Engineering a nanobody against a bacterial SnoaL-like protein

The target is a bacterial protein containing a SnoaL-like domain. The nanobody's site on it is largely hydrophobic, formed by a helix near the C-terminus, an earlier helix and neighboring loops. All complexes described here are computed models, and every outcome is a prediction rather than a measurement.

Target sequence: MSRPEPLARWHAIAESRDPAGLAGLLAEDVTFRSPAVHTPQEGRDLTTAYLSAAIVVLGPTLTYVREWYDASSAVLEFRAELDGLSVHGIDMLTWGADGRLTDFTVMVRPFTGLQKLIELMAAELFGQ

Starting nanobody, numbered sequentially along its chain: EVQLVESGGGLVQPGRSLTLSCAASGFTRDLDVYGWYRQAPGKQRELVAAILFGAARLADSVKGRFTISRDNAKNSIYLQMNSLRPEDTALYYCAALSLSRSVRYWGQGTQVTVSS

Predicted starting complex, target first:
Amino acid sequence: MSRPEPLARWHAIAESRDPAGLAGLLAEDVTFRSPAVHTPQEGRDLTTAYLSAAIVVLGPTLTYVREWYDASSAVLEFRAELDGLSVHGIDMLTWGADGRLTDFTVMVRPFTGLQKLIELMAAELFGQ
Amino acid sequence: EVQLVESGGGLVQPGRSLTLSCAASGFTRDLDVYGWYRQAPGKQRELVAAILFGAARLADSVKGRFTISRDNAKNSIYLQMNSLRPEDTALYYCAALSLSRSVRYWGQGTQVTVSS
């Protein structure tokens, strides 16, 4: 069984740790749902910025361990390690008929791993 | 337009504390990451602290001595500087980043001088 094309494109971006293809994968009105705050982040530019930083922060230690998908959505379970702290989470992707992502939702456990992730994201985004 | 105004700098003796404040005004709703940079004479500007979603990262040189916080109700960011050392002497800049607009806003800076 082969992955839906949008899911395969996401895997290629994540594995290469090169965010260059992100804007082409995201719908203009994509919603990004961070594990840290209630309020969704709207739009391709904002979503690209958060996902690009996440690829840099998580990429060196991230592995995908299980995935589930259908014709228009996927859930990808991942593990990572940041400064010796465990990060365990899921990426939930939804795409439209044109193959562009319309929702990217991230959930992360445990609390200490989530806190470390957001700390490193802050420095990555702000330091650029 | 967004404006950032720092305050709280001054001359202090080593070992003492200062709190820097940064008031943000204007269209601040899509500012995402806030923080502080500093620049000592003859040196490059360096990141001191950043805060995103209430989670903070401090530069190694100030860990354990400085903390950063944000008060959303006042649109203000604070840098608490404890156990100040002469090497902390610098012009301190508040900054804020809008990811959606790809724009970084800067304050004018507030001078901190640590000297006997």
């Amino acid at each position: 069984m082969s992955r839906p094309e949008p899911l395969a494109r996401w895997h290629a971006i994540a594995e290469s740790r090169d965010p260059a293809g992100l804007a082409g994968l995201l719908a203009e009105d994509v919603t990004f749902r961070s594990p840290a705050v209630h309020t969704p982040q709207e739009g391709r530019d904002l979503t690209t910025a958060y996902l690009s930083a996440a690829i840099v922060v998580l990429g060196p230690t991230l592995t995908y361990v299980r995935e589930w998908y259908d014709a228009s959505s996927a859930v990808l379970e991942f593990r990572a390690e940041l400064d010796g702290l465990s990060v365990h989470g899921i990426d939930m992707l939804t795409w439209g008929a044109d193959g562009r992502l319309t929702d990217f939702t991230v959930m992360v456990r445990p609390f200490t791993g989530l806190q470390k992730l957001i700390e490193l994201m802050a420095a990555e985004l702000f330091g650029q | 337009e967004v404006q950032l105004v720092e305050s709280g700098g001054g001359l202090v003796q080593p070992g003492r504390s200062l709190t820097l404040s940064c008031a943000a005004s204007g269209f601040t709703r899509d500012l995402d990451v806030y923080g502080w940079y500093r620049q000592a004479p003859g040196k490059q500007r360096e990141l001191v602290a950043a805060i995103l979603f209430g989670a903070a990262r401090l530069a190694d040189s100030v860990k354990g001595r400085f903390t950063i916080s944000r008060d959303n109700a006042k649109n203000s960011i604070y840098l608490q500087m404890n156990s100040l050392r002469p090497e902390d002497t610098a012009l301190y800049y508040c900054a804020a980043l809008s990811l959606s607009r790809s724009v970084r806003y800067w304050g004018q800076g507030t001078q901190v001088t640590v000297s006997s």

At the start, target Phe126 is surrounded by binder Val33 in CDR1, Tyr37 and Leu47 in the framework, Ala50 in CDR2, and Ala95, Leu97 and Arg104 in CDR3. Binder Leu52, Phe53 and Leu99 meet around target Tyr50. Each step mutates the working design, the best so far, and is compared with it. Only improvements are carried forward.

Step 1 combines Gly35→Leu and Ala50→Met, and the variant ranks far worse. Binder Gly35, in CDR1, grazes target Phe126, while binder Ala50 rests against target Ala122 and Phe126. The variant cannot be placed reliably on the target. Larger side chains probably crowd the space for Phe126, though either mutation could be responsible.

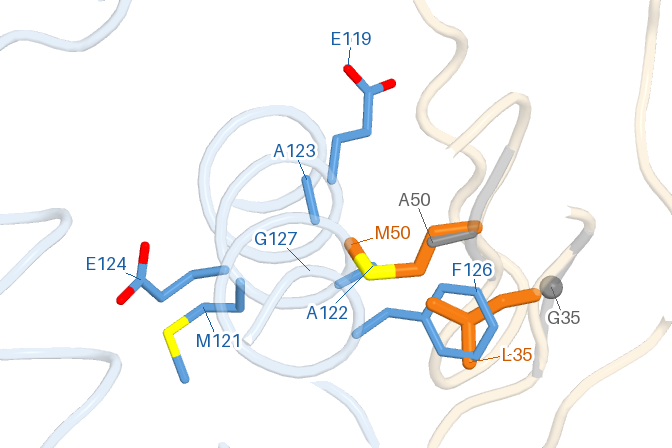
Gly35→Leu and Ala50→Met are overlaid on the earlier pose, with old side chains gray, new ones orange, and target residues, including Ala122 and Phe126, blue. Throughout, dashed lines are the polar contacts of just the one model drawn; only those that persist from model to model count as bonds in the text.

Step 2, Phe53→Leu, is predicted to destabilize the complex greatly. This CDR2 ring spans target Ala36, Val37, Tyr50 and Ile118, linking a loop with both helices. Leucine yields no dependable pose, which suggests that hydrophobicity cannot substitute for a broad, flat ring.

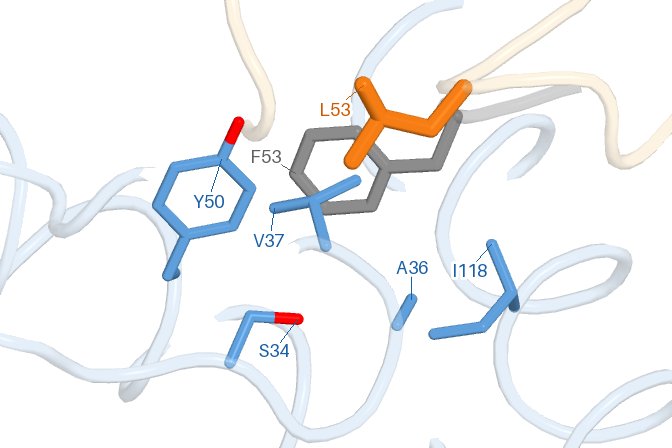
Phe53→Leu is overlaid on the earlier pose beside target Ala36, Val37, Tyr50 and Ile118.

In step 3, Asp32→Glu is strongly disfavored by the calculation. The CDR1 aspartate only brushes target Gln41, Leu46 and Tyr50, and the longer glutamate makes no steady contact. The nanobody shifts: its Leu31 reaches target Ala36 and Val37, and its Leu99 gains a backbone hydrogen bond to target Gln41. However, binder Val33, Ala50 and Leu52 lose target Leu125, Ala122 and Tyr50, respectively. These losses apparently outweigh the gains.

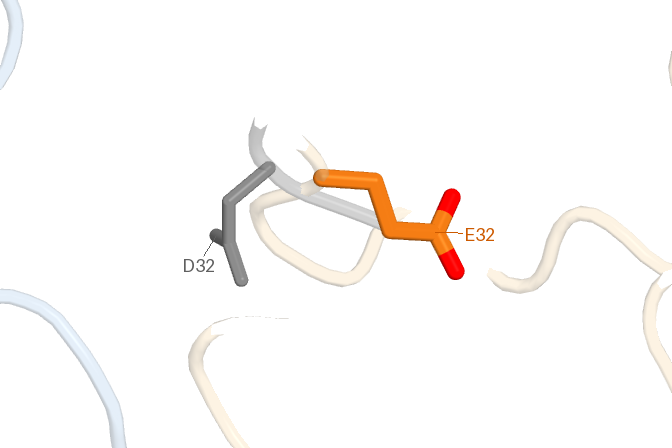
Asp32→Glu is shown with the earlier binder superimposed on the variant's pose.

Step 4 introduces Arg104→Glu, which is predicted to be severely damaging. The CDR3 arginine lies against target Phe126 and hydrogen-bonds to its backbone, whereas the variant has no reliable pose. Glutamate cannot donate that bond, and its charge is probably unwelcome near the exposed carbonyls at the helix end.

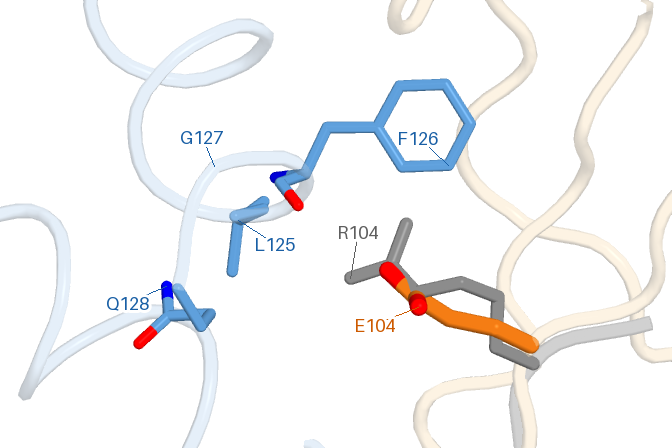
Arg104→Glu appears beside target Leu125, Phe126, Gly127 and Gln128.

Step 5, Phe53→Val, is far inferior by the score. No convincing complex emerges. Short, branched valine presumably cannot reach from the target's Ala36 and Val37 to its Tyr50 and Ile118 as the ring does.

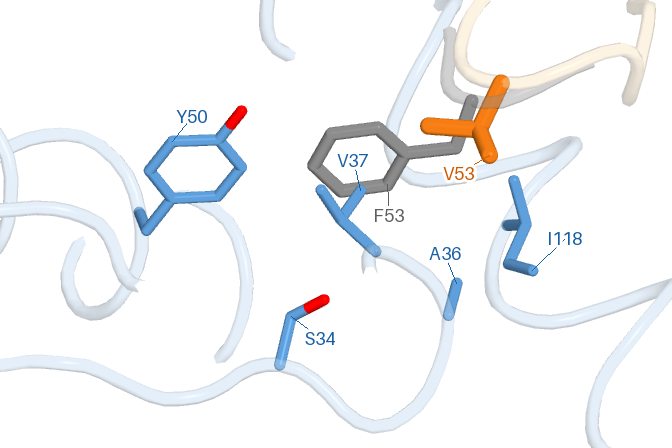
Phe53→Val is shown among target Ala36, Val37, Tyr50 and Ile118.

Step 6 pairs Ala56→Gly with Arg57→Ser in CDR2, and the variant ranks better. Binder Arg57 forms a salt bridge with target Asp83 and touches Glu119, Leu120 and Ala123, but also sits near the target's positive Lys116. Serine keeps only the Glu119 contact, and binder residue 56 skims Glu119 before and after. Meanwhile, binder Phe53 gains target Ser34 and Gln41. Relief of charge repulsion or a more flexible backbone may let the loop settle, but their effects cannot be separated. Both mutations enter the working design.

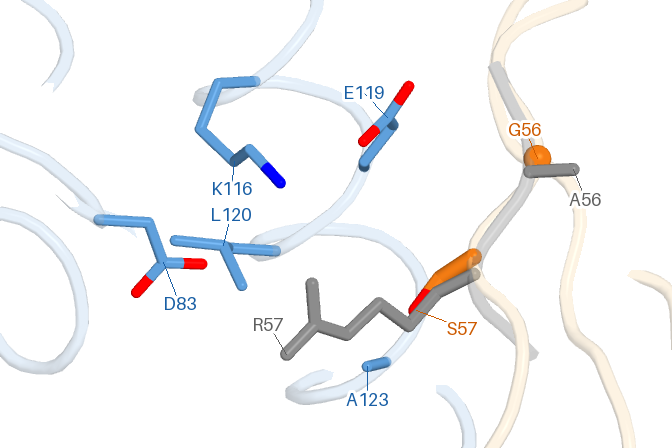
Ala56→Gly and Arg57→Ser appear with target Asp83, Lys116 and Glu119.

In step 7, Phe53→Ala with Leu97→Val is disfavored by the calculation. Alanine gives up the ring's broad contacts for faint ones with target Ala36, Val37 and Ile118, and binder Leu52 loses target Tyr50. Binder Leu97 by now only grazes target Leu125 and Phe126. Its valine replacement sits against Phe126, and binder Val33 gains target Ala122. The missing ring probably causes the decline, though the contacts do not establish why it is milder than with leucine or valine at position 53.

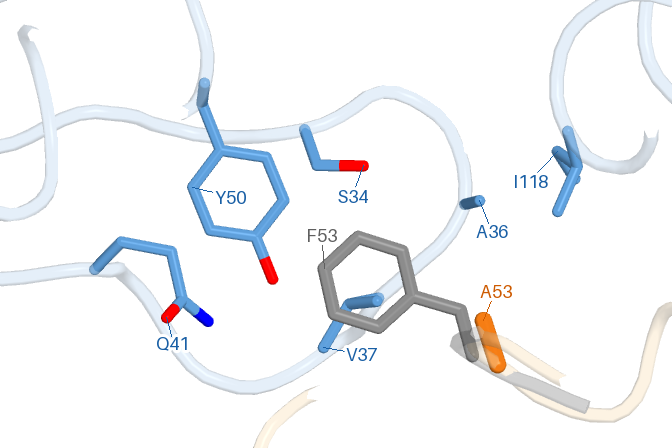
Phe53→Ala is shown with target Ser34, Ala36, Val37, Gln41, Tyr50 and Ile118.

Step 8 makes Ala50→Arg and Ala55→Ile, together predicted to destabilize the complex severely. In CDR2, binder Ala50 faces target Ala122 and Phe126, and binder Ala55 meets target Ile118. The variant has no trustworthy pose. A long, charged arginine seems ill suited to this tight nonpolar space, although isoleucine may contribute.

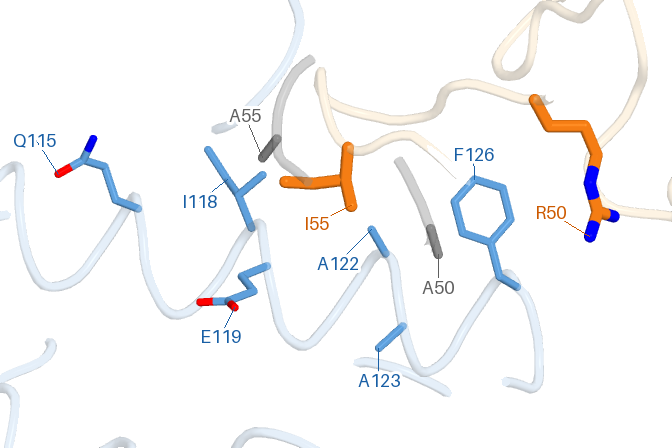
Ala50→Arg and Ala55→Ile appear near target Ile118, Glu119, Ala122 and Phe126.

Step 9, Asp32→Asn with Leu97→Met, is predicted to be advantageous. Asparagine removes a charge while keeping the same light touch on target Gln41, Leu46 and Tyr50. Methionine lies against target Leu125 and Phe126, which leucine scarcely reaches. Its longer, flexible side chain is a plausible source of the gain, but neither mutation is tested alone. Both are kept.

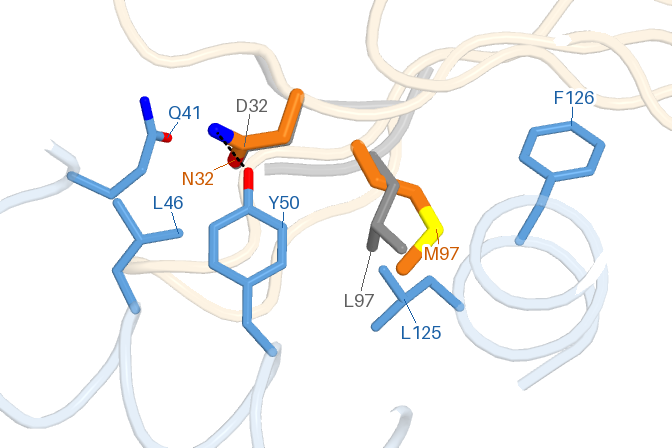
Asp32→Asn and Leu97→Met are shown with target Gln41, Leu46, Tyr50, Leu125 and Phe126.

Step 10 combines Leu52→Met and Gly56→Asn in CDR2 and ranks far worse. Binder Leu52 fits against target Ile118, Met121 and Ala122, while binder Gly56 just reaches target Glu119. The variant cannot be positioned with confidence. Losing leucine's branched shape, glycine's backbone freedom or both could be the cause.

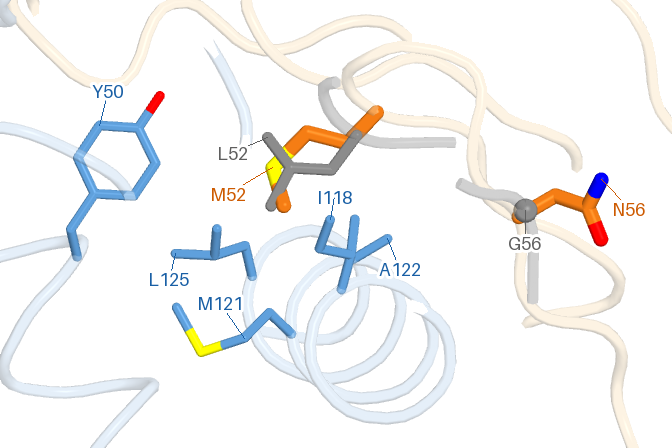
Leu52→Met and Gly56→Asn appear with target Tyr50, Ile118, Met121 and Ala122.

In step 11, Ala55→Val is predicted to stabilize the complex. Both side chains contact target Ile118 and Glu119, so no new partner explains the gain. Valine's extra methyl groups probably cover the same patch of helix more fully. The mutation joins the working design.

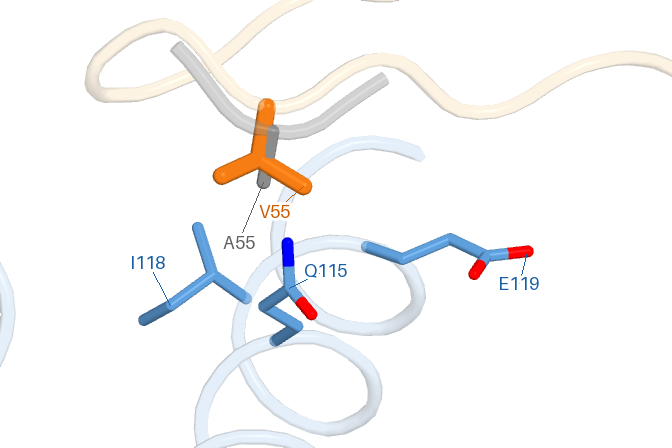
Ala55→Val is shown beside target Gln115, Ile118 and Glu119.

Step 12, Asn32→Asp with Ala50→Leu, is far inferior by the score. No reliable pose remains. Aspartate at binder position 32 is compatible with the earlier complexes, so suspicion falls on leucine, which may not fit where alanine meets target Ala122 and Phe126.

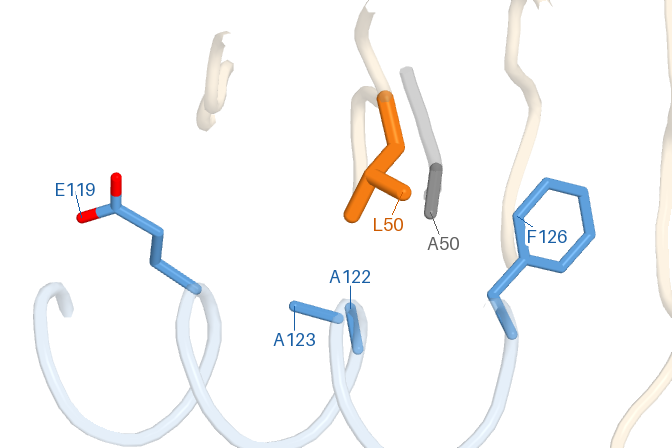
Ala50→Leu appears with target Glu119, Ala122, Ala123 and Phe126.

Step 13 introduces Gly35→Ala and Leu52→His, and the calculation strongly disfavors the pair. The pose moves, and binder residue 35 loses its faint contact with target Phe126. Polar histidine leaves leucine's hydrophobic patch, hydrogen-bonding to target Tyr50 and touching Phe126. Binder Leu47 and Ser57 gain target Gly127 and Phe126, respectively. However, binder Val33 loses target Leu125, and binder Tyr37 loses both its hydrogen bond and its packing with Phe126. The new contacts seem a poor exchange for the original pocket.

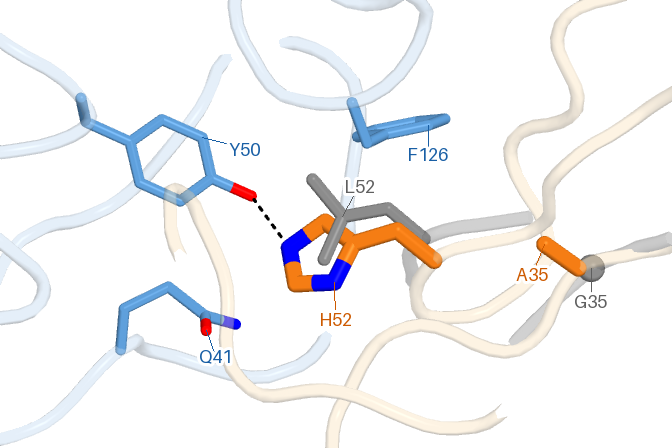
Gly35→Ala and Leu52→His are shown near target Gln41, Tyr50 and Phe126, with the earlier binder superimposed on the variant's pose.

Step 14, Tyr34→Ile, is predicted to be tolerated, ranking about the same. Either side chain at this CDR1 position hardly meets target Phe126, which may explain the indifference. The working design keeps tyrosine.

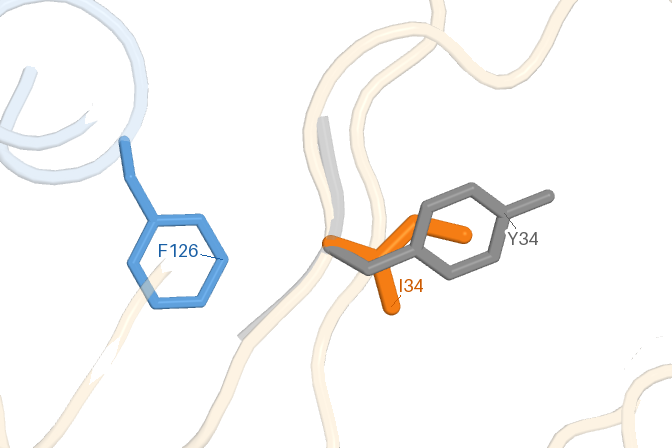
Tyr34→Ile appears with target Phe126.

In step 15, Ala50→Arg with Phe53→Ile ranks far worse. The variant has no credible pose. Arginine may crowd target Ala122 and Phe126, while isoleucine lacks the ring that reaches from target Ser34 and Gln41 to Ile118. Either could account for the result.

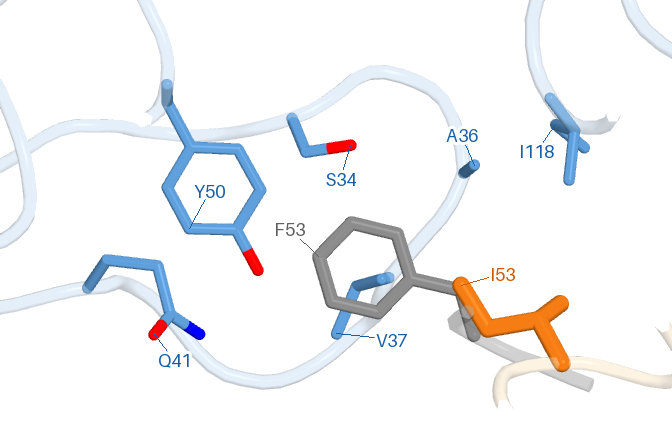
Phe53→Ile is shown among target Ser34, Ala36, Val37, Gln41, Tyr50 and Ile118.

The best design overall is the one from step 11, carrying Asp32→Asn, Ala55→Val, Ala56→Gly, Arg57→Ser and Leu97→Met. It ranks far better than the start, and its interface is modeled with confidence.

Final nanobody: EVQLVESGGGLVQPGRSLTLSCAASGFTRDLNVYGWYRQAPGKQRELVAAILFGVGSLADSVKGRFTISRDNAKNSIYLQMNSLRPEDTALYYCAAMSLSRSVRYWGQGTQVTVSS

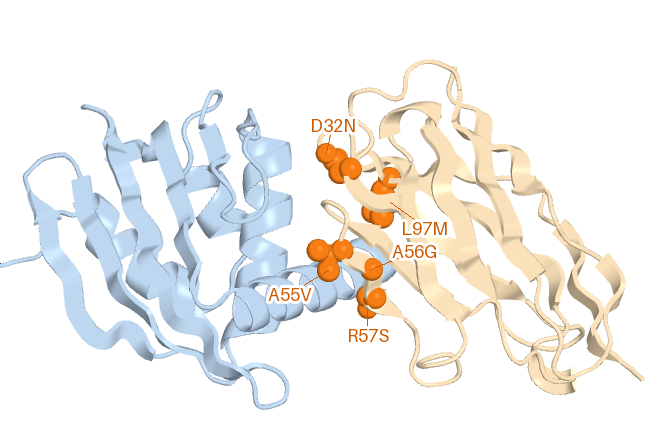
The final complex shows the target in pale blue and the binder in pale orange, with side chains that differ from the start as orange spheres.

For this target, the predictions favor a hydrophobic pocket around its Phe126, built from binder Val33, Tyr37, Leu47, Ala50, Ala95 and Met97. Hydrogen-bond donors complete the pocket: binder Tyr37 and Arg104 engage the Phe126 backbone, and Arg104 also reaches that of target Gln128. Alongside, they favor aromatic Phe53 bridging the target's loop and helices, aliphatic Leu52 and Val55 against target Ile118, and binder Leu99 between the helices. Small residues at binder positions 56 and 57 are favored as a pair, as is Asn32 with Met97.

The predictions argue against an aliphatic replacement for binder Phe53 and against glutamate at 32 or 104. Enlarging binder Gly35 or Ala50, or replacing Leu52, also looks unfavorable, although that evidence comes only from paired mutations.